# Recognising a polar helical surface on TsaE

A surface rich in acids, amides and lysines is already well served by water, and a binder must compensate each polar group it covers. That was the problem posed by a site of helices and adjoining loops on the tRNA threonylcarbamoyladenosine biosynthesis protein TsaE from Bacillota, approached here with a nanobody.

Target sequence: MNKLVIKNEQETKEFGLKLADRLRPGSLVALIGDLGTGKTALTKYIAQGLGIQEAITSPTFTIVQEYHQGRLPLYHFDVYRVSDPDELFEIGYEEYFFGQGVSVVEWADLILELLPEEAIVIRIAYGSQEGERIYDIEGLEAAE

Starting nanobody: EVQLVESGGGLVQAGGSLRLSCVASGIDFDLYVMAWYRQPPGNERDWVATITDENIYYADSVKGRFTVSRDNAKNTLYLQMNSLEPEDTATYYCWDIYRDIWGQGTLVTVSS

The two are predicted to dock like this:
């Protein structure tokens, strides 16, 4: 487990861009954190690193939004409102999670048992200073 | 301040080659994430290639024909385009992904 201090929006951007360069077909990034901790902001920078220019908004009602303009398809999930696992089966979540694109899943702690074993899990908490976040990262090797 | 200027476009017959350049000015060219995009006439911009510190990625439609490189001493990103086909006709743009800055583009026309 690696803890990383993210001091501001610029560092969120730098992290998201570097993370995007680590993603391959079938990668899944699980984002876990309370409302307002910046899950969608990080998703925006991951998408930008993949070369996606469209505005990124959380798909709270549709559960998933697809983006195809970058080097890999991006499947952005928001599972906050999912109360019945049949909703995920109805949209065919397995084709996304185990497919050839990149999945970014907000509120992923609600569905941890459905995630691939190799998922990158990022737990985002508020830090001690204004604008600061703490990332607790699993499933991502240090770049060396 | 930071500007990207593409050059090297032009008219070429099918099967020919061109080398595009993207020169960065206004800052040191030590950026690790740059990309090439193209916009065919009347269509949306399509991703062509991305270069990072560690990797180079290509769209399937250009893999094997196009090569990206960079020369940090000259603050220049290159796109070598070989075996050009009419469907490669487009305005080609470079993108500094980190700074979110686009060049103005250079037109490539491939005639049959």
């Amino acid at each position: 487990m690696n803890k990383l201090v993210i001091k501001n929006e610029q560092e969120t951007k730098e992290f998201g861009l570097k993370l995007a360069d680590r993603l391959r077909p079938g990668s899944l990034v699980a984002l876990i954190g309370d409302l307002g901790t910046g899950k969608t902001a990080l998703t925006k920078y991951i998408a930008q690193g993949l070369g996606i220019q469209e505005a990124i908004t959380s798909p709270t009602f549709t559960i998933v939004q697809e983006y195809h303009q970058g080097r890999l398809p991006l499947y952005h999930f928001d599972v906050y409102r999912v109360s019945d696992p049949d909703e995920l089966f109805e949209i065919g979540y397995e084709e996304y999670f185990f497919g050839q694109g990149v999945s970014v899943v907000e509120w992923a702690d609600l569905i941890l048992e459905l995630l691939p074993e190799e998922a990158i899990v990022i737990r985002i908490a508020y830090g001690s200073q204004e604008g600061e976040r703490i990332y607790d990262i699993e499933g991502l090797e240090a770049a060396e | 301040e930071v500007q990207l200027v593409e050059s090297g476009g032009g008219l070429v017959q099918a099967g020919g080659s061109l080398r595009l350049s993207c020169v960065a000015s206004g800052i040191d060219f030590d950026l690790y994430v740059m990309a090439w995009y193209r916009q065919p006439p009347g269509n949306e911009r399509d991703w062509v290639a991305t270069i990072t510190d560690e990797n180079i990625y290509y769209a399937d439609s250009v893999k094997g024909r196009f090569t990206v490189s960079r020369d940090n001493a000259k603050n220049t990103l290159y796109l070598q385009m070989n075996s050009l086909e009419p469907e490669d006709t487009a305005t080609y743009y470079c993108w500094d992904i980190y700074r979110d800055i686009w060049g103005q583009g250079t037109l490539v026309t491939v005639s049959s």

All structures and binding outcomes below were computed, not measured. Residues are numbered sequentially along each chain, not by an antibody scheme. Each mutant carried two swaps in the nanobody and was compared with the parent sequence, the best design at that point.

## CDR3 and the target helices

The p.Thr52Phe, p.Ile97Val mutant was predicted to bind TsaE far worse, and the starting sequence was retained. In CDR2, Thr52 had hydrogen-bonded to target Asp21, while Ile97 in CDR3 had met target Gln48 through both packing and a backbone hydrogen bond. The mutant could not be placed reliably. A bulky phenyl ring cannot replace a hydroxyl beside a carboxylate, which may have mattered more than shortening residue 97.

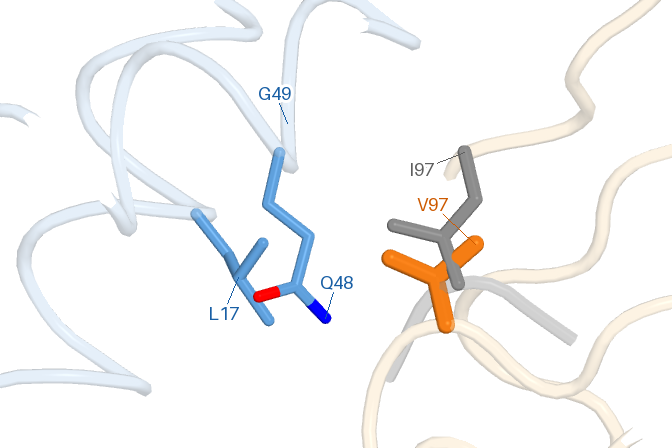
The p.Ile97Val swap beside target Leu17, Gln48 and Gly49, with the old side chain gray, the new one orange and target residues blue. These views use one predicted model apiece and draw its polar contacts as dashes; a bond that most other predictions lack is treated as absent in the text.

With p.Trp95Tyr and p.Tyr98Phe, the modelled grip loosened greatly. The binder's Trp95 had rested against target Gln48, Gly51 and Gln53. Its Tyr98 had hydrogen-bonded to target Gln10 and Glu14, lain against Glu14 and Leu17, and used its backbone to bond to Lys13. No dependable complex emerged, suggesting that aromatic character alone was insufficient across these two positions.

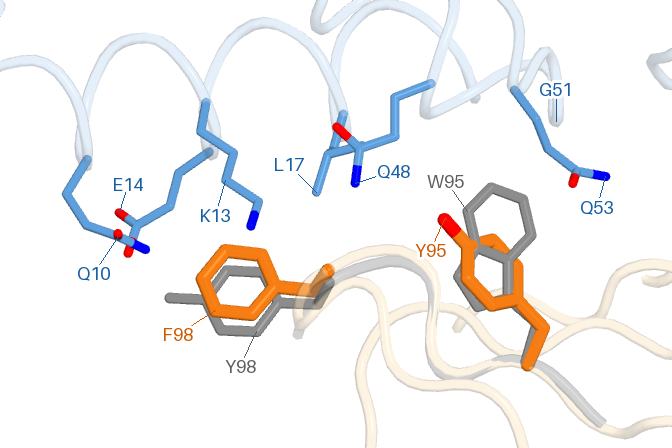
The p.Tyr98Phe and p.Trp95Tyr swaps, overlaid on the parent pose, with target Gln10, Lys13, Glu14, Leu17, Gln48, Gly51 and Gln53.

Modelling p.Ile97Phe with p.Tyr98Gln suggested much poorer binding. The new contacts were unresolved. Glutamine can form hydrogen bonds, but it lacks the reach and flat face that tyrosine had presented to target Gln10, Glu14 and Leu17. Phenylalanine may also have crowded target Gln48.

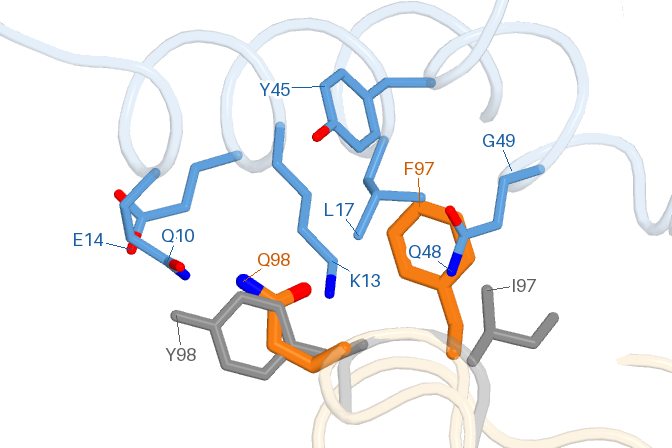
The p.Tyr98Gln and p.Ile97Phe swaps, overlaid on the parent pose, with target Gln10, Glu14, Leu17, Tyr45 and Gln48.

## The charged face from target Lys13 to Asp21

The p.Tyr32Asn, p.Glu54Ile mutant was expected to bind far more weakly. Tyr32 in CDR1 had only grazed target Leu17 and Lys18, and Glu54 in CDR2 had sat near the like charge of target Asp21. Removing that repulsion might have helped, yet no convincing arrangement was found. The old contacts did not explain the loss.

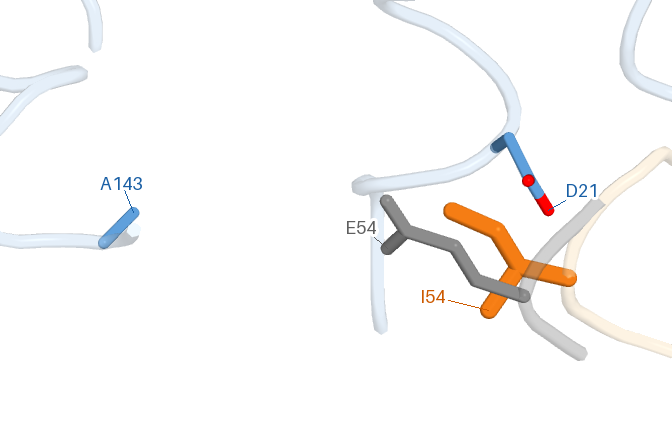
The p.Glu54Ile swap with target Asp21 and Ala143.

The computed grip of the p.Tyr98Asp, p.Asp100Ser mutant slackened sharply. Its position on TsaE was uncertain. The binder's Asp100 had scarcely reached target Gln48, so position 98 was the likelier cause: aspartate removed the ring and would have brought negative charge toward target Glu14.

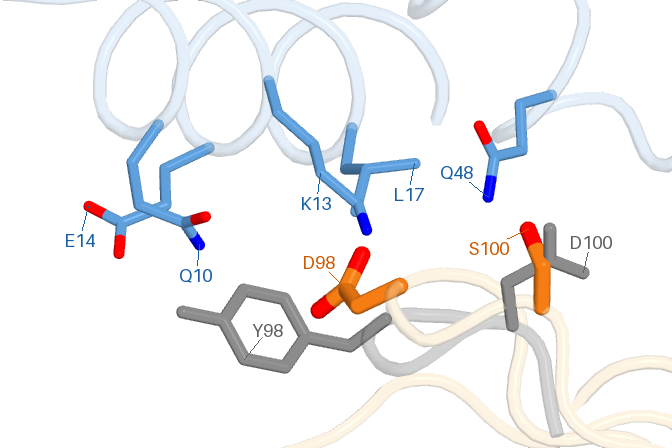
The p.Tyr98Asp and p.Asp100Ser swaps, overlaid on the parent pose, with target Gln10, Lys13, Glu14, Leu17 and Gln48.

Calculations on p.Tyr32Lys with p.Tyr98Asp pointed to much poorer binding. They gave no trustworthy geometry. Besides losing the phenol at 98, the binder risked two charge conflicts, with its new aspartate near target Glu14 and its new lysine near target Lys18.

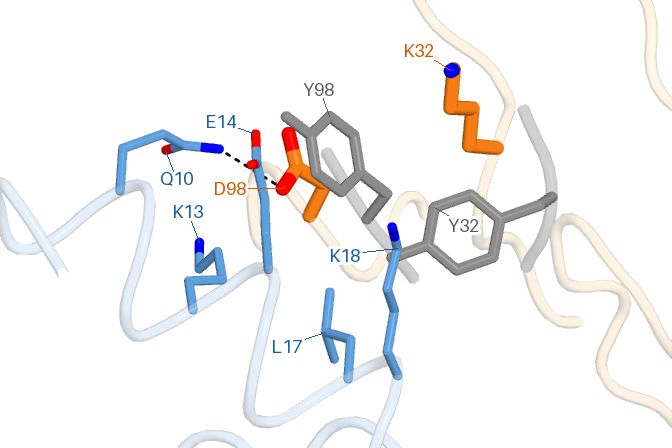
The p.Tyr98Asp and p.Tyr32Lys swaps with target Gln10, Lys13, Glu14, Leu17 and Lys18.

## The aromatic contacts of CDR2 and CDR3

The p.Tyr57Gly, p.Arg99Asn mutant bound far worse in the prediction. The binder's Tyr57 had hydrogen-bonded to both the backbone and side chain of target Asp21 while leaning on target Arg71, whereas its Arg99 had merely brushed target Lys13. Glycine could supply none of the tyrosine's side-chain contacts, a plausible reason why no clear binding mode appeared.

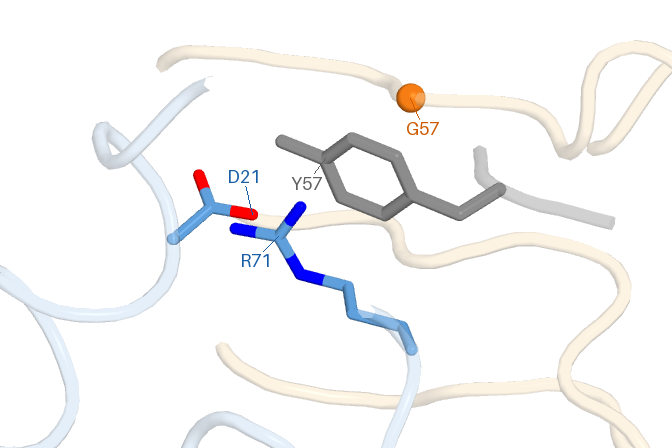
The p.Tyr57Gly swap with target Asp21 and Arg71.

With p.Ile97Thr and p.Tyr98Gln, the predicted hold weakened greatly, so the starting design remained the parent sequence. The complex was poorly defined. Threonine could in principle have kept the backbone bond to target Gln48, but glutamine again seemed a poor substitute for a ring spanning target Gln10, Glu14 and Leu17.

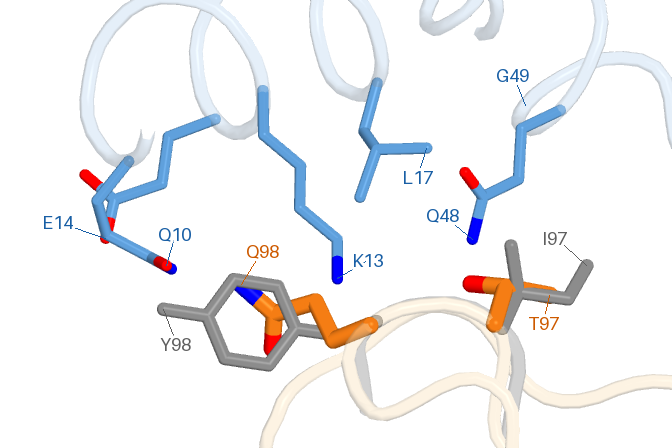
The p.Tyr98Gln and p.Ile97Thr swaps, overlaid on the parent pose, with target Gln10, Glu14, Leu17, Gln48 and Gly49.

Modelling p.Tyr57Trp with p.Asp100Asn suggested better binding, and this mutant became the parent sequence. The binder's Trp57 bonded to the side chain of target Asp21, though no longer to its backbone, and lay against target Arg24 as well as Arg71. Its Asn100 made no lasting contact. Elsewhere, Trp95 lost its packing against target Gln48, as did Tyr98 against target Glu14. A broad indole suits arginine neighbours, but removing the charge at 100 may also have contributed.

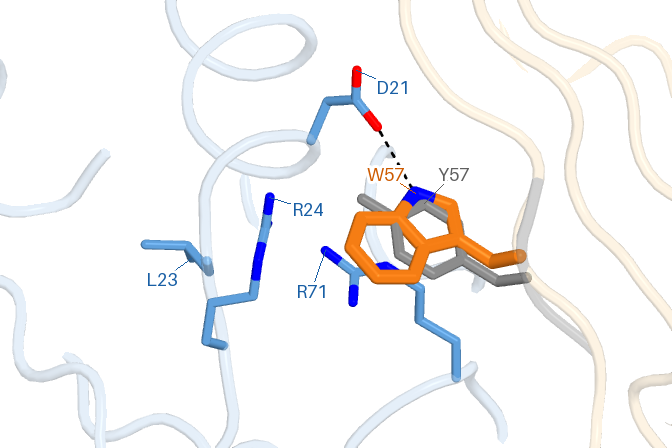
The p.Tyr57Trp swap with target Asp21, Leu23, Arg24 and Arg71.

The p.Tyr32Gly, p.Tyr98Glu mutant was predicted to bind far worse than this new parent. The binder's Glu98 kept the backbone bond to target Lys13 and the packing against Leu17, but the hydrogen bonds to target Gln10 and Glu14 disappeared. Position 32 lost its faint contact with target Lys18. The missing hydrogen bonds offered the readiest explanation.

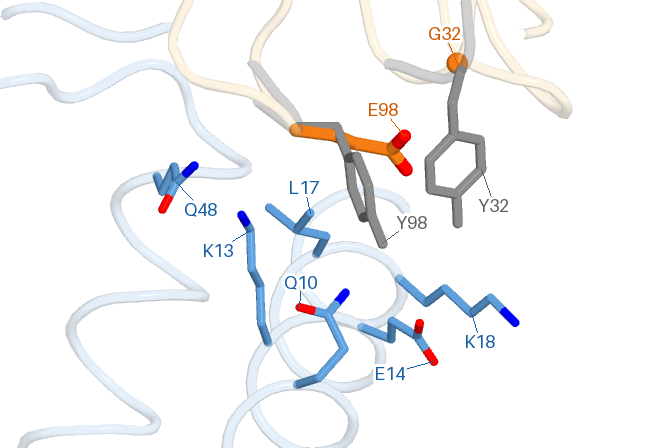
The p.Tyr98Glu and p.Tyr32Gly swaps with target Gln10, Lys13, Glu14, Leu17, Lys18 and Gln48.

The modelled grip of the p.Glu54Asp, p.Trp57Tyr mutant loosened greatly. No reliable placement was obtained. The reversion removed the indole that had met target Arg24 and Arg71, but tyrosine had been accommodated there before. Suspicion therefore fell on the binder's Asp54, which may have held its charge awkwardly near target Asp21, a residue the parent's glutamate had hardly touched.

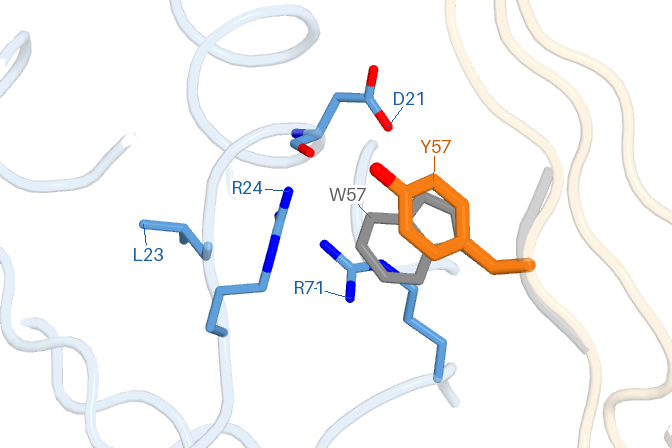
The p.Trp57Tyr swap, overlaid on the parent pose, with target Asp21, Leu23, Arg24 and Arg71.

Calculations on p.Trp95His with p.Tyr98Asn indicated much poorer binding. The docking geometry was left in doubt. Both CDR3 side chains shrank, so histidine presumably covered less of target Gly51 and Gln53, while asparagine was probably too short to reach target Gln10 and Glu14.

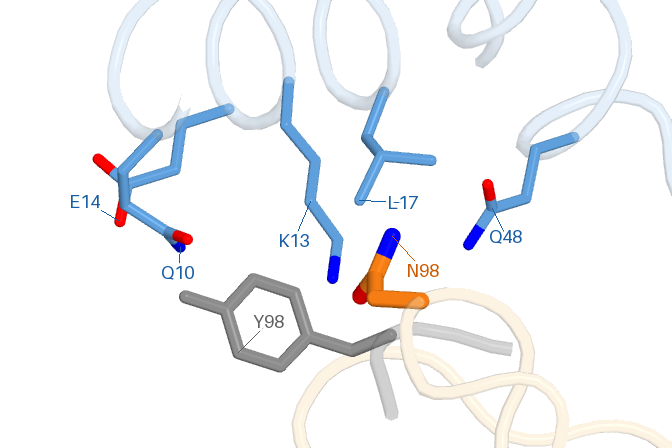
The p.Tyr98Asn swap, overlaid on the parent pose, with target Gln10, Lys13, Glu14, Leu17 and Gln48.

The p.Glu54Thr, p.Ile97Gly mutant was predicted to bind better and became the parent sequence. In the binder, Thr54 replaced an acid with a hydrogen bond to target Asp21, and Gly97 gave up packing against target Gln48 but kept its backbone bond. Tyr32 now settled against target Glu14, Leu17 and Lys18, although Trp57 lost its bond to target Asp21 and its contact with target Arg24. The new hydroxyl, a reseating permitted by glycine, or both could have produced the gain.

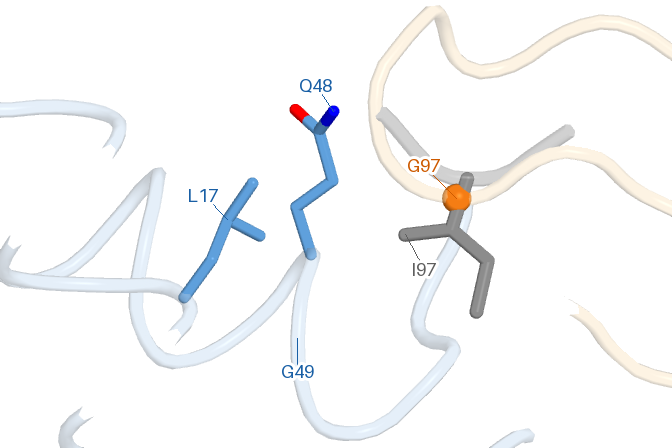
The p.Ile97Gly swap with target Leu17, Gln48 and Gly49.

## Around target Asp21 and Leu17

With p.Ile56Leu and p.Trp57Tyr, the computed grip tightened, and both swaps passed into the parent sequence. The binder's Trp57 had by then only rested against target Asp21 and Arg71. Tyrosine kept the arginine contact and restored hydrogen bonds to the aspartate's backbone and side chain, apparently suiting this loop better. Neither residue at 56 touched TsaE steadily, though an indirect effect remained possible.

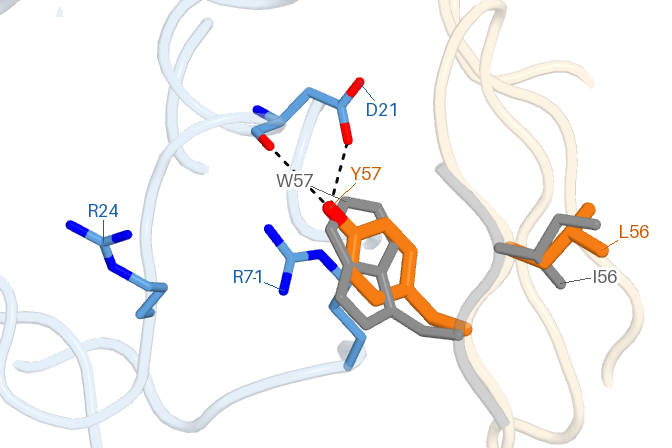
The p.Trp57Tyr and p.Ile56Leu swaps with target Asp21, Arg24 and Arg71.

Modelling p.Tyr32Trp with p.Asn55His suggested much weaker binding. The binder's Tyr32 had fitted against target Glu14, Leu17 and Lys18, and its Asn55 had both touched and hydrogen-bonded to target Asp21. The mutant had no well-defined seat, perhaps because larger side chains overfilled these close contacts.

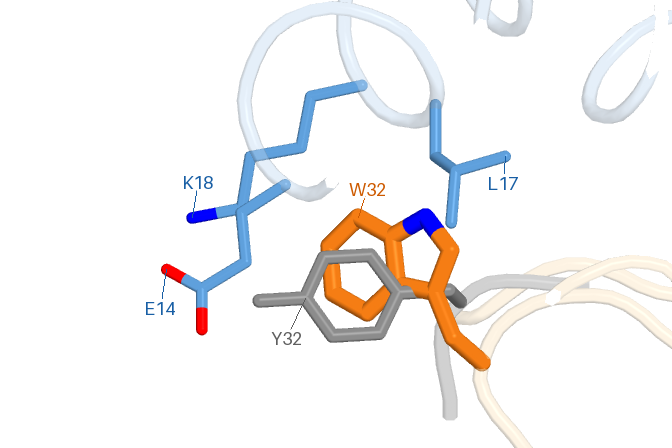
The p.Tyr32Trp swap with target Glu14, Leu17 and Lys18.

The p.Val33Ser, p.Thr54Asp mutant was expected to bind far worse. Its contacts could not be established. The binder's Val33 had only skimmed target Leu17 and Gly49, although serine might have disturbed CDR1. More clearly, aspartate at 54 exchanged a hydrogen-bond donor to target Asp21 for a charge likely to repel it.

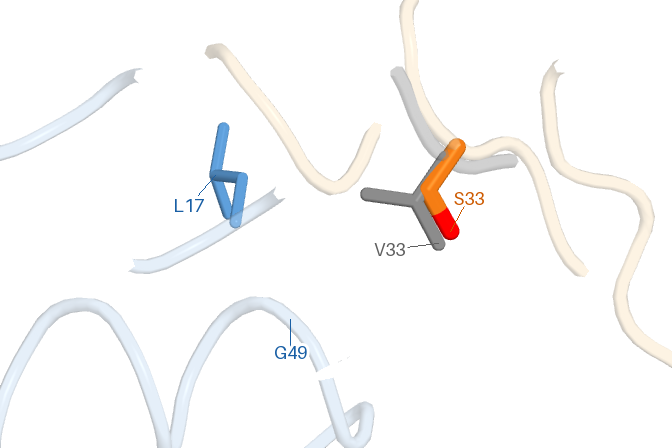
The p.Val33Ser swap, overlaid on the parent pose, with target Leu17 and Gly49.

The predicted hold of the p.Tyr32Gly, p.Asn55Glu mutant weakened sharply. No credible complex was obtained. Glycine removed the ring that had covered target Glu14, Leu17 and Lys18, and glutamate put an acid where an amide had bonded to target Asp21. Either change might have sufficed.

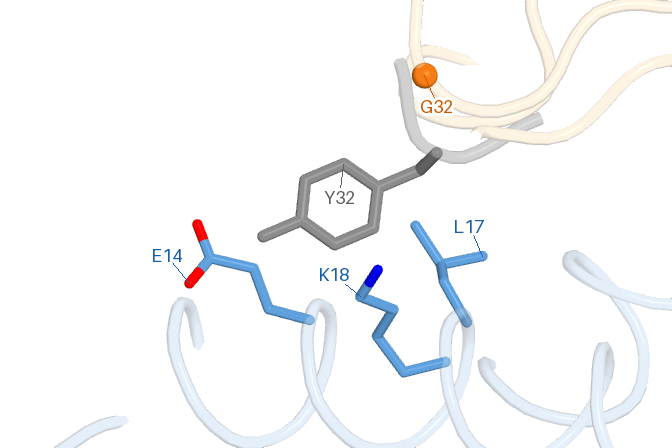
The p.Tyr32Gly swap, overlaid on the parent pose, with target Glu14, Leu17 and Lys18.

Calculations on p.Thr54Ile with p.Tyr98Leu suggested much poorer binding. The binder's Ile54 made only glancing contact with target Asp21, and its neighbour Asp53 lost a salt bridge to target Lys18. Leu98 retained just the backbone bond to target Lys13, losing the packing and the bonds to target Gln10, Glu14 and Gln48. Hydrocarbon side chains apparently could not satisfy these polar partners.

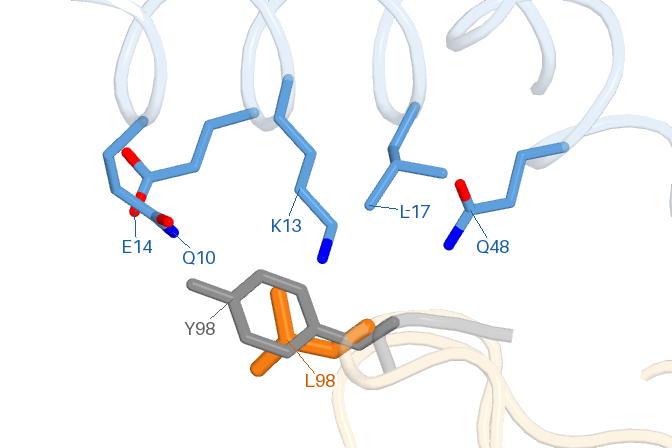
The p.Tyr98Leu swap with target Gln10, Lys13, Glu14, Leu17 and Gln48.

## The whole interface

The best design carried p.Glu54Thr, p.Ile56Leu, p.Ile97Gly and p.Asp100Asn, with tyrosine restored at 57. It was predicted to bind far better than the starting nanobody, through a confidently modelled interface.

Final sequence: EVQLVESGGGLVQAGGSLRLSCVASGIDFDLYVMAWYRQPPGNERDWVATITDTNLYYADSVKGRFTVSRDNAKNTLYLQMNSLEPEDTATYYCWDGYRNIWGQGTLVTVSS

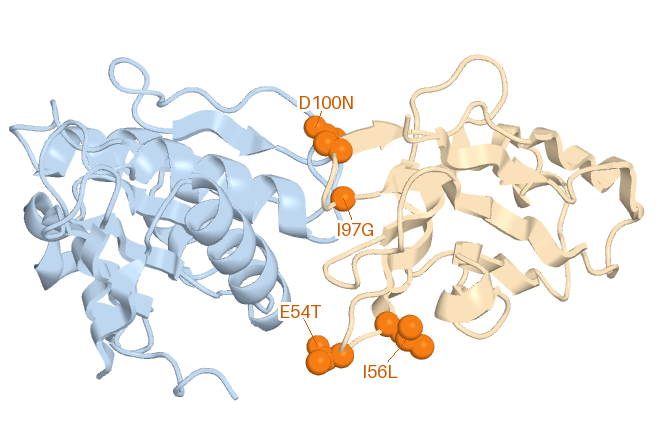
The final complex, with TsaE pale blue, the nanobody pale orange and the side chains that differ from the start as orange spheres.

The predictions favored a cluster of neutral hydrogen-bond donors around target Asp21, supplied by the binder's Thr52, Thr54, Asn55 and Tyr57, with Asp53 pairing with target Lys18. The choice between tyrosine and tryptophan at 57 appeared to depend on the surrounding sequence.

They also favored tyrosine at binder position 98, whose hydroxyl, ring and backbone all found partners. Every mutant that replaced it fared far worse, though each carried a second swap. Tyr32 covered the same helical face, while position 97 needed no side chain to bond to target Gln48. The binder's Trp95 and its untested framework residues Tyr37, Trp47 and Trp102 provided aromatic contacts with the target's loops.

The swaps to avoid, on these predictions, were acids at binder positions 54, 55 or 98, hydrocarbon in place of the hydrogen-bond donors, and loss of the rings at 32, 57 or 98. The preferred binder met this surface with small neutral donors and with aromatic side chains able to pack and hydrogen-bond at once.